Nanobody Mutations Against a Plastocyanin-Like Domain

The target is a plastocyanin-like domain-containing protein from Candidatus Rokubacteria bacterium.

Target sequence: MRVLLFFLLLVPGLGGCGRGGEVARKEFQLTLRQGALPADQQVIRVHQGDEVILRWTTDEPRSIHLHGHDIEKQLTPGAAVAMWFVARATGRFPIMLHGQQEGDEPILGYLEVYPR

Starting nanobody, numbered sequentially along the chain: QVQLQESGGGLVQPGGSLRLSCAASGSTVSFDAWGWYRQDPGKGRELVALILKDGIANYAGSVKGRFTISRDNAKNTVYLEMSSLKPEDTAVYYCNALLLTRNGLLEEFWGQGTQVTVSS

Predicted complex (target, then binder):
Amino acid sequence: MRVLLFFLLLVPGLGGCGRGGEVARKEFQLTLRQGALPADQQVIRVHQGDEVILRWTTDEPRSIHLHGHDIEKQLTPGAAVAMWFVARATGRFPIMLHGQQEGDEPILGYLEVYPR
Amino acid sequence: QVQLQESGGGLVQPGGSLRLSCAASGSTVSFDAWGWYRQDPGKGRELVALILKDGIANYAGSVKGRFTISRDNAKNTVYLEMSSLKPEDTAVYYCNALLLTRNGLLEEFWGQGTQVTVSS
Repeated sequence: MRVLLFFLLLVPGLGGCGRGGEVARKEFQLTLRQGALPADQQVIRVHQGDEVILRWTTDEPRSIHLHGHDIEKQLTPGAAVAMWFVARATGRFPIMLHGQQEGDEPILGYLEVYPR
Repeated sequence: QVQLQESGGGLVQPGGSLRLSCAASGSTVSFDAWGWYRQDPGKGRELVALILKDGIANYAGSVKGRFTISRDNAKNTVYLEMSSLKPEDTAVYYCNALLLTRNGLLEEFWGQGTQVTVSS
């Protein structure tokens, strides 16, 4: 007797999922090397109300700033450093690296907070 | 060693109320956040409610308006007032506490869990 998989062709309810789902904890591992993030770590997508934990590691001492949430952290090789917050404001917020020259603050990536 | 202990779970009829408590022992530290999580049989653990040091609370949409989280810093205790309970609220409820140190280390503590069963 074959299992009639009803396979997936009969999953119309997936289209009924809410935008962004339930408020949840979202955790991200972020690896800074030579002042840059890998491409797949450069945009962090969460929804309004999520509890967010960004865990940073680095190969060189760096200072970083998450815009819009006013969080600044000093990163030291050999130690993981956390940014922890609730994403209350929607929008796109740059994560800035403090450069070696005055006024040189390259963007490492973005936090994107979507409405629910 | 910090230990968290939940209490107040039990069996209740639909529409009923329960009050969960969770007390920390082994330290007088003021946590940066307290949370309640729940785990349905066969599912992952999900956030129910979170309360920050400043008293601002955040809720899962499924419980908003029915549940209230609060904290008593003097007793190092978090509460969850649960009202208008539904069968789908049946789960093991875990309390959680977070401490972010000056060096950026995030310490996390979990309770053992308390069963809430909503059934007629």

Every structure here is a prediction, and each verdict on binding is computed from those structures rather than measured.

The first design mutates the nanobody's isoleucine 56 to tryptophan and arginine 102 to asparagine, a pair predicted to be beneficial. In CDR2, Ile56 only grazes the target's Arg88, whereas the broad indole ring lies against both Arg88 and Val86. The binder's Asp54 also gains a salt bridge to Arg88, although its Tyr37 loses hydrogen bonds to the target's Arg25 and Glu51. Position 102, in CDR3, makes no lasting contact before or after. The added packing may help, but the two effects cannot be separated. This design becomes the baseline.

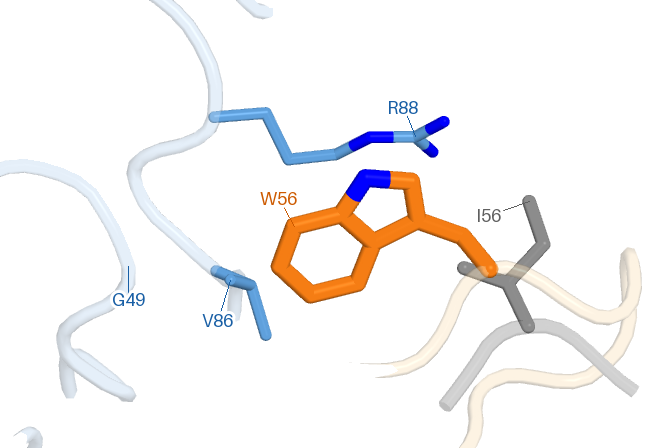
Isoleucine 56 to tryptophan near target Gly49, Val86 and Arg88, with the old side chain gray, the new one orange and target residues blue. These views use one predicted model apiece and draw its polar contacts as dashes; some don't hold up in repeat predictions, and the text doesn't count them.

Changing leucine 52 to methionine and leucine 100 to isoleucine is predicted to be deleterious. Met52 keeps leucine's contacts with the target's Trp84 and Val86 and reaches Arg88, while Ile100 settles against Trp84. The binder's Asp32 loses contact with that ring. These modest shifts do not clearly explain the result, and the baseline stands.

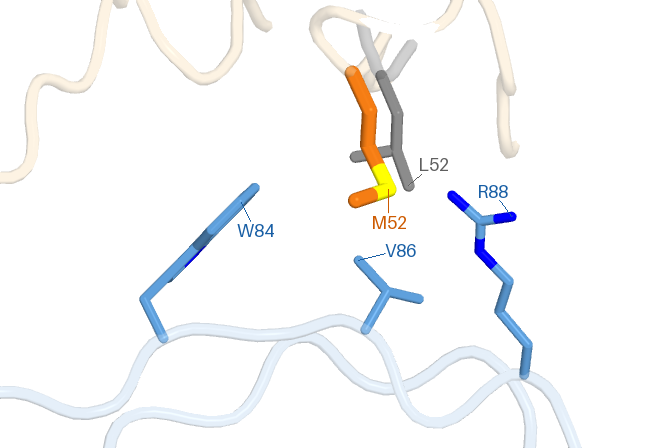
Leucine 52 to methionine, with target Trp84, Val86 and Arg88.

The next design takes tryptophan 56 to serine and leucine 98 to isoleucine, and the predicted effect is neutral. Ser56 trades ring packing for a hydrogen bond to the target's Arg88, and Ile98, in CDR3, still rests on the target's Trp84. The binder's Tyr37 recovers both hydrogen bonds. Polar contacts may offset the lost packing, but with no net gain, neither mutation is kept.

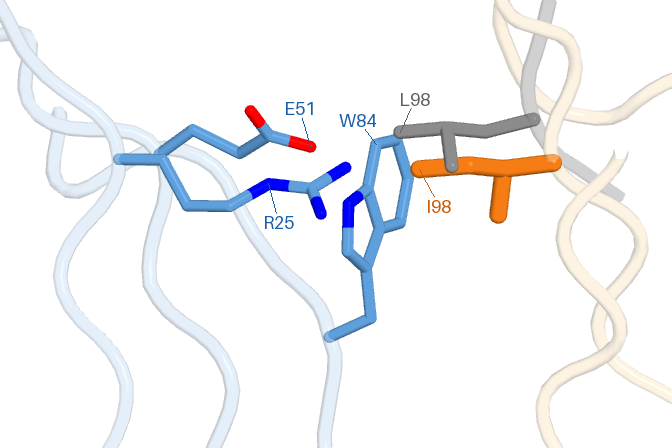
Leucine 98 to isoleucine, with target Arg25, Glu51 and Trp84.

Leucine 52 to lysine, together with glycine 104 to histidine, is predicted to be deleterious. Lys52 still touches the target's Trp84 but loses Val86. In a shifted pose, His104 keeps glycine's backbone bond to the target's Ala82, lies against Lys73 and Val81, and hydrogen-bonds to Lys73. These additions are not enough, perhaps because a charged side chain at 52 suits the hydrophobic patch poorly. The baseline is unchanged.

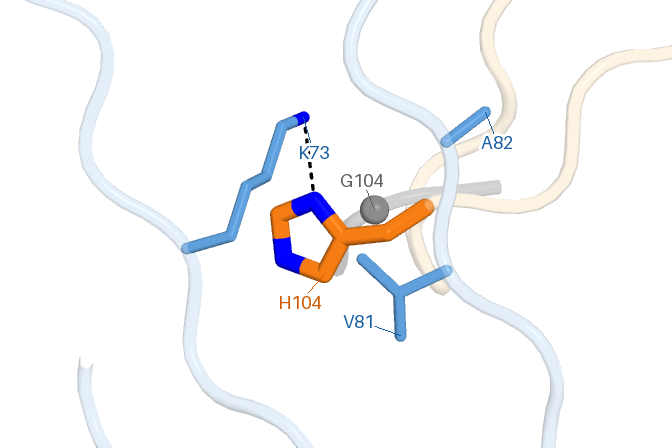
Glycine 104 to histidine, with target Lys73, Val81 and Ala82.

With tryptophan 56 changed to aspartate and leucine 100 to glutamate, the prediction is again neutral. Each acid finds a basic partner on the target: Asp56 pairs with Arg88, and Glu100 with Lys73. However, the tryptophan's packing is gone and the binder's Asp54 loses its own bridge to Arg88, so one ion pair merely replaces another there. Neither mutation is retained.

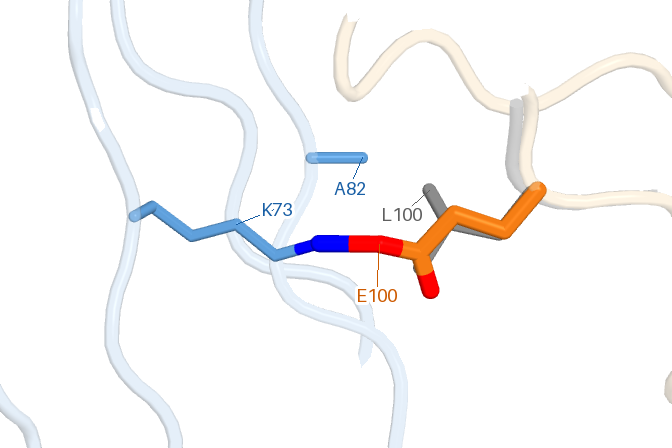
Leucine 100 to glutamate near target Lys73 and Ala82, with the old binder laid onto the new pose.

Mutating asparagine 58 to glutamate and leucine 98 to valine is predicted to be strongly deleterious. In the baseline, Asn58 of CDR2 hydrogen-bonds to the backbone of the target's Gly49, and Leu98 contacts Trp84. The variant yields no reliable complex, so its contacts cannot be read. Glutamate lacks asparagine's side-chain hydrogen-bond donor and valine has less reach than leucine, either of which could matter. Both are discarded.

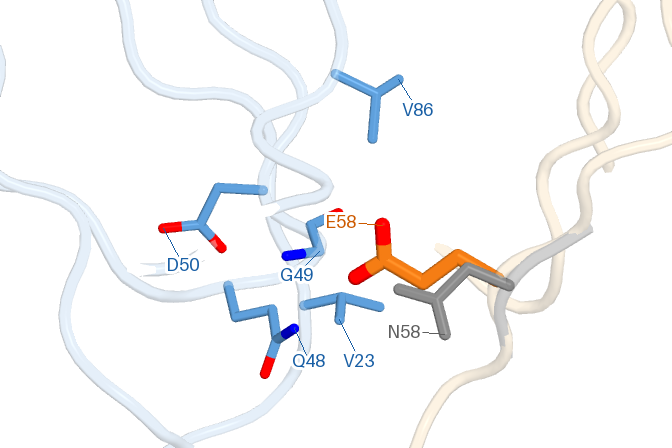
Asparagine 58 to glutamate, laid onto the earlier design's pose near target Val23, Gln48, Gly49, Asp50 and Val86.

Leucine 98 to lysine and glycine 104 to glutamate are together predicted to be beneficial. Lys98 preserves the contact with the target's Trp84 and adds a salt bridge to Glu51, despite lying near the positive Arg25. Lysine plausibly suits this spot because its hydrocarbon stem can cover a ring while its tip reaches an acid. As the pose shifts, Glu104 gives up the backbone bond to the target's Ala82 and nestles against Lys73 and Val81. Both mutations enter the baseline.

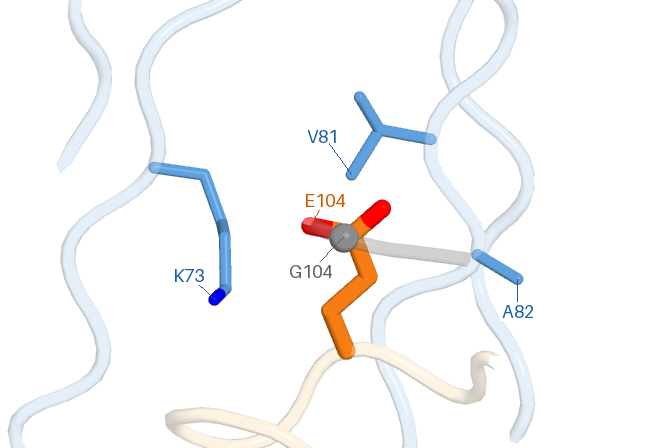
Glycine 104 to glutamate near target Lys73, Val81 and Ala82, with the old binder laid onto the new pose.

Returning glutamate 104 to glycine while changing glutamate 108 to phenylalanine is predicted to be strongly deleterious. Gly104 regains the bond to the target's Ala82 but leaves Lys73 and Val81. Glu108, in CDR3, forms a salt bridge with the target's Arg25, whereas phenylalanine can only lean against it. The pose moves, and the binder's Tyr37 loses its bond to Glu51. Removing two acids from beside basic residues is a likely cause, and the baseline keeps both.

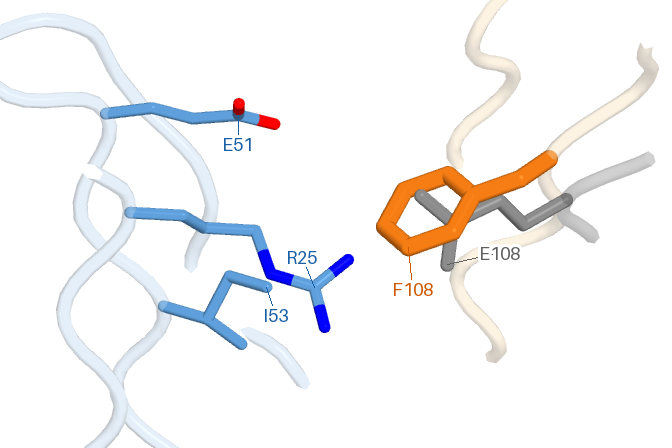
Glutamate 108 to phenylalanine, with target Arg25, Glu51 and Ile53.

The combination of aspartate 54 to serine and leucine 105 to tryptophan is predicted to be deleterious. Neither side chain at 54 holds a stable contact here. In CDR3, Leu105 touches the target's Trp84 and makes a backbone bond to Ala82. Trp105 instead spreads over the target's Trp56, Lys73, Leu75, Val81, Ala82 and Met83, in an altered pose where binder residues 101 and 102 lose their backbone bonds to Lys73. The larger footprint seems to cost the loop its alignment, and the design is set aside.

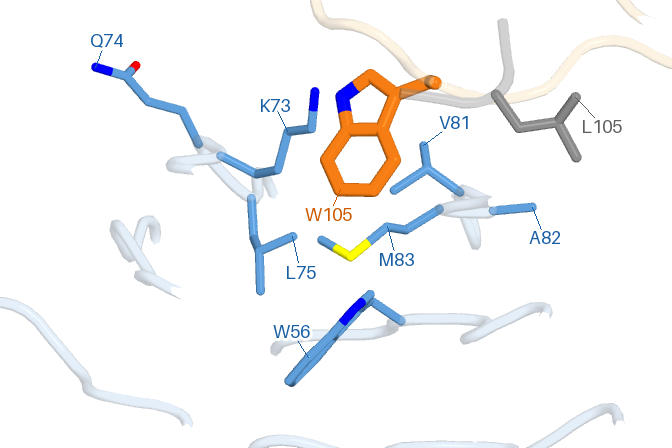
Leucine 105 to tryptophan near target Trp56, Lys73, Leu75, Val81, Ala82 and Met83, with the old binder laid onto the new pose.

For leucine 50 to phenylalanine with asparagine 58 to proline, the predicted effect is deleterious. Phe50, in CDR2, extends from the target's Trp84 to Val86, but the binder's Leu52 loses Trp84, so packing is largely redistributed. Pro58 drops the bond to the target's Gly49, and binder residues 61 and 62 lose their backbone bonds to Glu22. Proline's rigidity may disturb this stretch. The baseline stays.

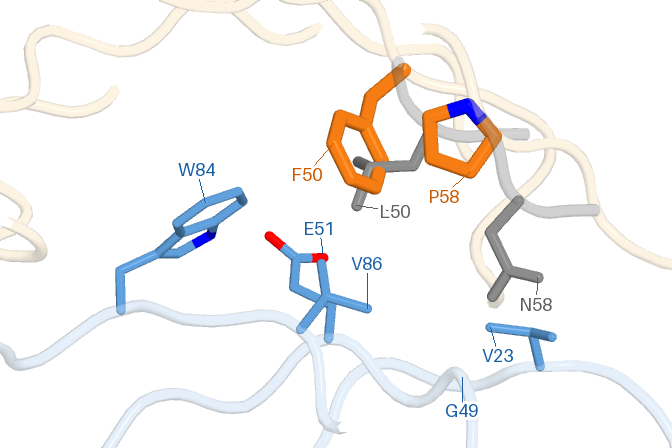
Leucine 50 to phenylalanine and asparagine 58 to proline, with target Val23, Gly49, Glu51, Trp84 and Val86.

Replacing leucine 52 with tyrosine and leucine 100 with proline is predicted to be strongly deleterious. Both leucines lie against the target's Trp84 in the baseline, and without them no convincing pose emerges. Tyrosine may crowd the ring, or proline may distort CDR3. Neither is carried forward.

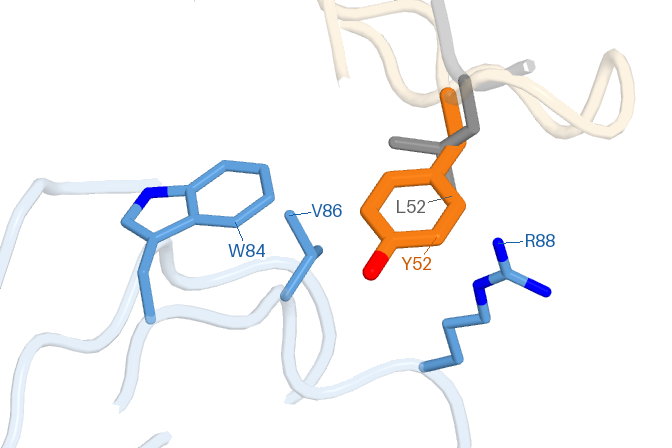
Leucine 52 to tyrosine, with target Trp84, Val86 and Arg88.

Asparagine 58 to tyrosine, paired with asparagine 102 to aspartate, is also predicted to be strongly deleterious. Tyr58 presses against the target's Val23 and Gly49 in place of the hydrogen bond, and Asp102 loses the backbone bond to Lys73. The binder shifts, with its Leu50 and Leu52 sliding from the target's Trp84 to Val86. Bulk at 58 may push CDR2 out of place, and the design is dropped.

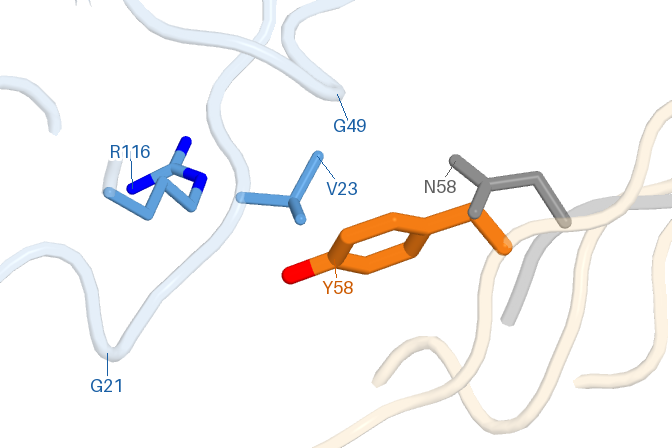
Asparagine 58 to tyrosine, with target Gly21, Val23, Gly49 and Arg116.

Another design changes asparagine 58 to glycine and threonine 101 to glutamate, and is predicted to be beneficial. Gly58 forgoes the bond to the target's Gly49 and only brushes Gly20, Gly21 and Val23, while Glu101 keeps threonine's backbone bond to Lys73. The binder's Leu47 gains contact with the target's Ala24 and Arg25, and Leu52 regains Val86, although bonds to Glu22 disappear. Removing the side chain may let the surfaces settle closer, though glutamate could also contribute. This is the new baseline.

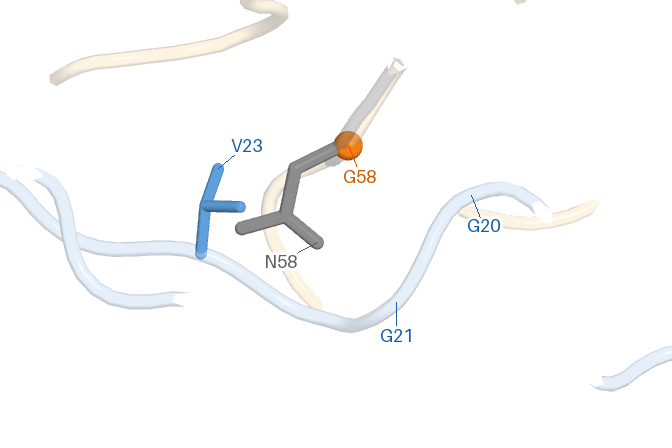
Asparagine 58 to glycine near target Gly20, Gly21 and Val23, with the old binder laid onto the new pose.

Lysine 98 to valine with glutamate 108 to leucine is predicted to be strongly deleterious. Val98 still touches the target's Trp84 but cannot pair with Glu51, and Leu108 only skims Arg25 and Ile53. The binder's Tyr37 also loses its bond to Arg25. Two nearby like-charge pairings are relieved, but that apparently does not repay the loss of two salt bridges. The charged residues remain.

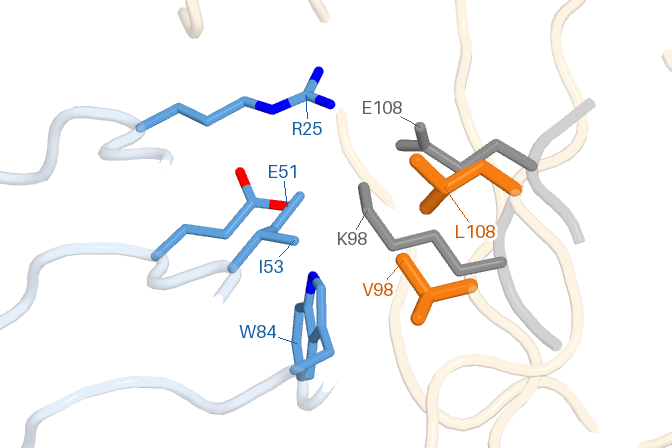
Lysine 98 to valine and glutamate 108 to leucine, with target Arg25, Glu51, Ile53 and Trp84.

When leucine 50 becomes histidine and leucine 105 becomes phenylalanine, the predicted effect is strongly deleterious. His50 leaves the target's Glu51 and Trp84 for Val86 and a hydrogen bond to the Gly49 backbone. Phe105 moves its backbone bond from the target's Ala82 to Trp84 and lies along Trp84, Phe85 and Val86. The binder's Tyr37 and Leu47 both lose Arg25. The loop appears to slip out of register, and both leucines are kept.

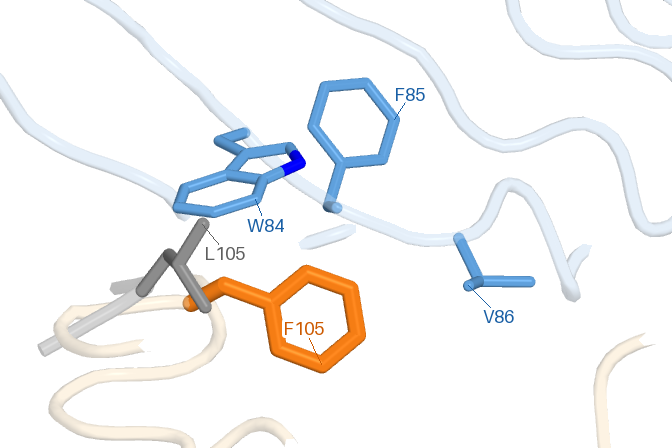
Leucine 105 to phenylalanine near target Trp84, Phe85 and Val86, with the old binder laid onto the new pose.

Alanine 57 to glutamine and glutamate 108 to tyrosine make a pair predicted to be strongly deleterious. Gln57, in CDR2, loses alanine's backbone bond to the target's Gly20. Tyr108 finds no lasting partner, and the target's Arg25 loses its salt bridge along with its contacts to the binder's Tyr37 and Leu47. This again suggests that 108 needs an acid, and the baseline is unchanged.

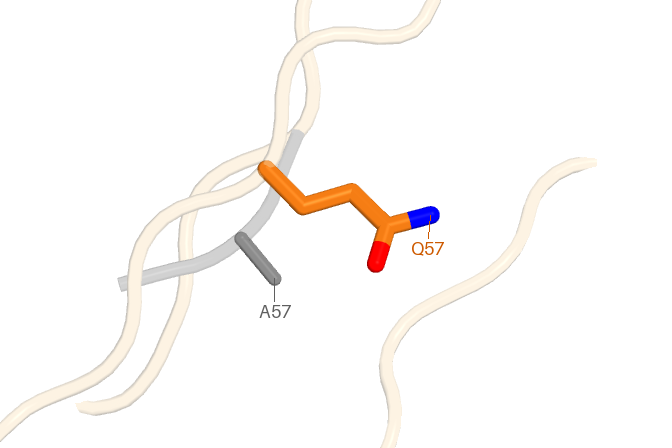
Alanine 57 to glutamine, with no target residue close enough to be drawn.

Changing leucine 100 to proline and leucine 105 to isoleucine is predicted to be strongly deleterious. Pro100 still meets the target's Trp84, but Ile105 loses both Trp84 and Ala82. Binder residues 101 and 102 release the target's Lys73, which bonds to the backbone of 103 instead. Proline may be reshaping the loop, and neither mutation is adopted.

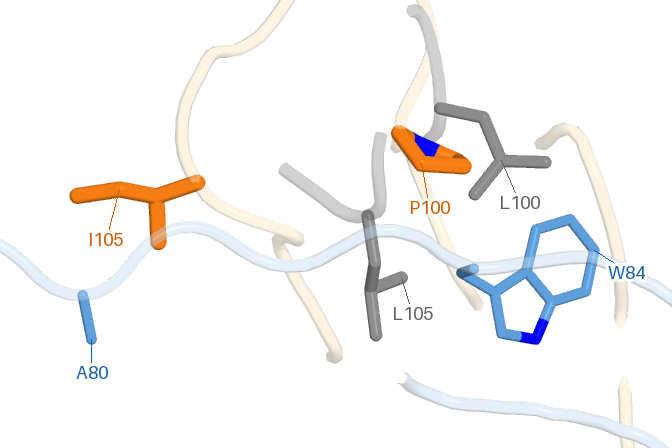
Leucine 105 to isoleucine and leucine 100 to proline near target Ala80 and Trp84, with the old binder laid onto the new pose.

The design with glycine 58 to leucine and asparagine 102 to glycine is predicted to be deleterious. Leu58 contacts the target's Val23 and Val86, but the pose shifts, and the binder's Ala33, Leu47 and Leu52 lose Trp84, Arg25 and Val86, respectively. Gly102 drops the backbone bond to the target's Lys73. Filling the space at 58 again seems to cost contacts elsewhere, so the baseline holds.

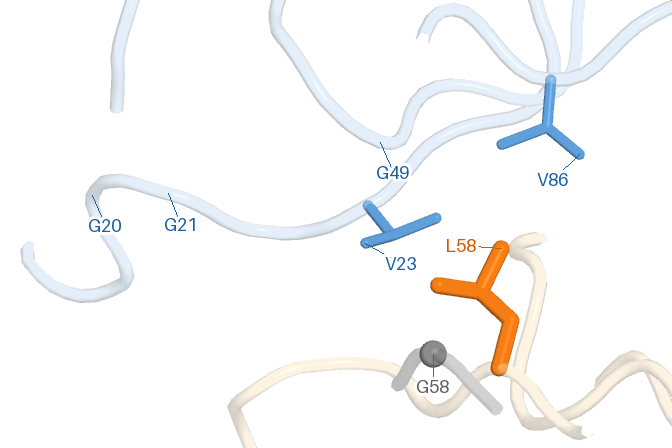
Glycine 58 to leucine, with target Gly20, Gly21, Val23, Gly49 and Val86.

Tyrosine 59 to phenylalanine, combined with leucine 105 to isoleucine, is predicted to be deleterious. Phe59, in CDR2, keeps the backbone bonds to the target's Gly21 and Val23 and adds contact with Gly18 and Gly20. Ile105 this time holds both Ala82 and Trp84, hinting that proline contributed to its earlier displacement. Still, the binder's Ala57 and Glu101 lose backbone bonds to the target's Gly20 and Lys73, which may explain the decline. The design is not kept.

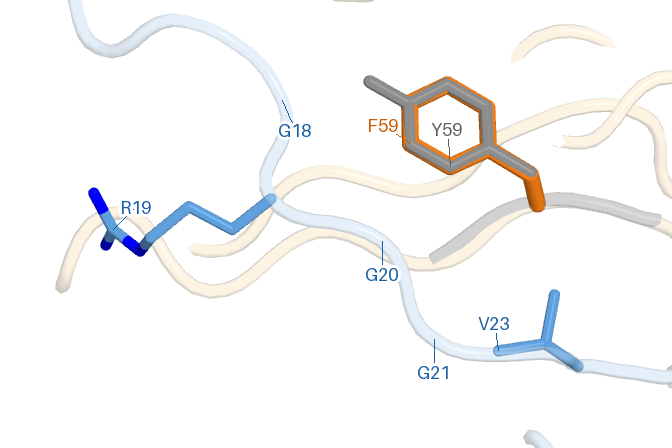
Tyrosine 59 to phenylalanine, with target Gly18, Arg19, Gly20, Gly21 and Val23.

The best design is therefore the baseline carrying Trp56, Gly58, Lys98, Glu101, Asn102 and Glu104. Its interface is modelled with confidence, and it is predicted to be a large improvement on the starting nanobody.

Its sequence is: QVQLQESGGGLVQPGGSLRLSCAASGSTVSFDAWGWYRQDPGKGRELVALILKDGWAGYAGSVKGRFTISRDNAKNTVYLEMSSLKPEDTAVYYCNAKLLENNELLEEFWGQGTQVTVSS

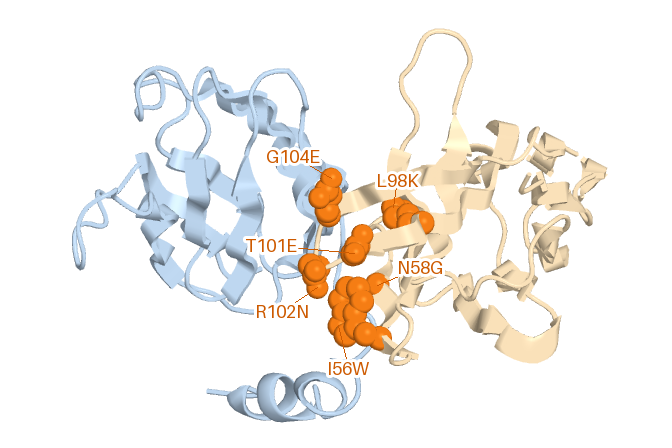
The whole final complex, with the target pale blue, the binder pale orange and side chains that differ from the start as orange spheres.

The predictions favor a binder that surrounds the target's Trp84 with aliphatic groups: Ala33, leucines at 50, 52, 100 and 105, and the stem of Lys98. Beside this patch they favor complementary charges, with Lys98 facing the target's Glu51, Glu108 facing Arg25, and the framework's Tyr37 bonding to both, while Leu47 covers the target's Val23 to Arg25. Glu104 pairs with the target's Lys73, and Asp54 with Arg88. Position 56 is more tolerant, since designs with tryptophan, serine or aspartate engaging Arg88 fare similarly.

Backbone bonds hold the edges. Binder residues 57 and 59 pair with the target's Gly20, Gly21 and Val23, on either side of a position where glycine is favored, while residues 101 to 103 and 105 bond to Lys73, Trp84 and Ala82. The predictions disfavor designs with aromatic rings at 50, 52 or 105, proline at 100, valine at 98, bulk at 58, or a hydrophobic replacement for Glu108. Because the mutations come in pairs, these preferences are inferences, firmest where a pattern recurs.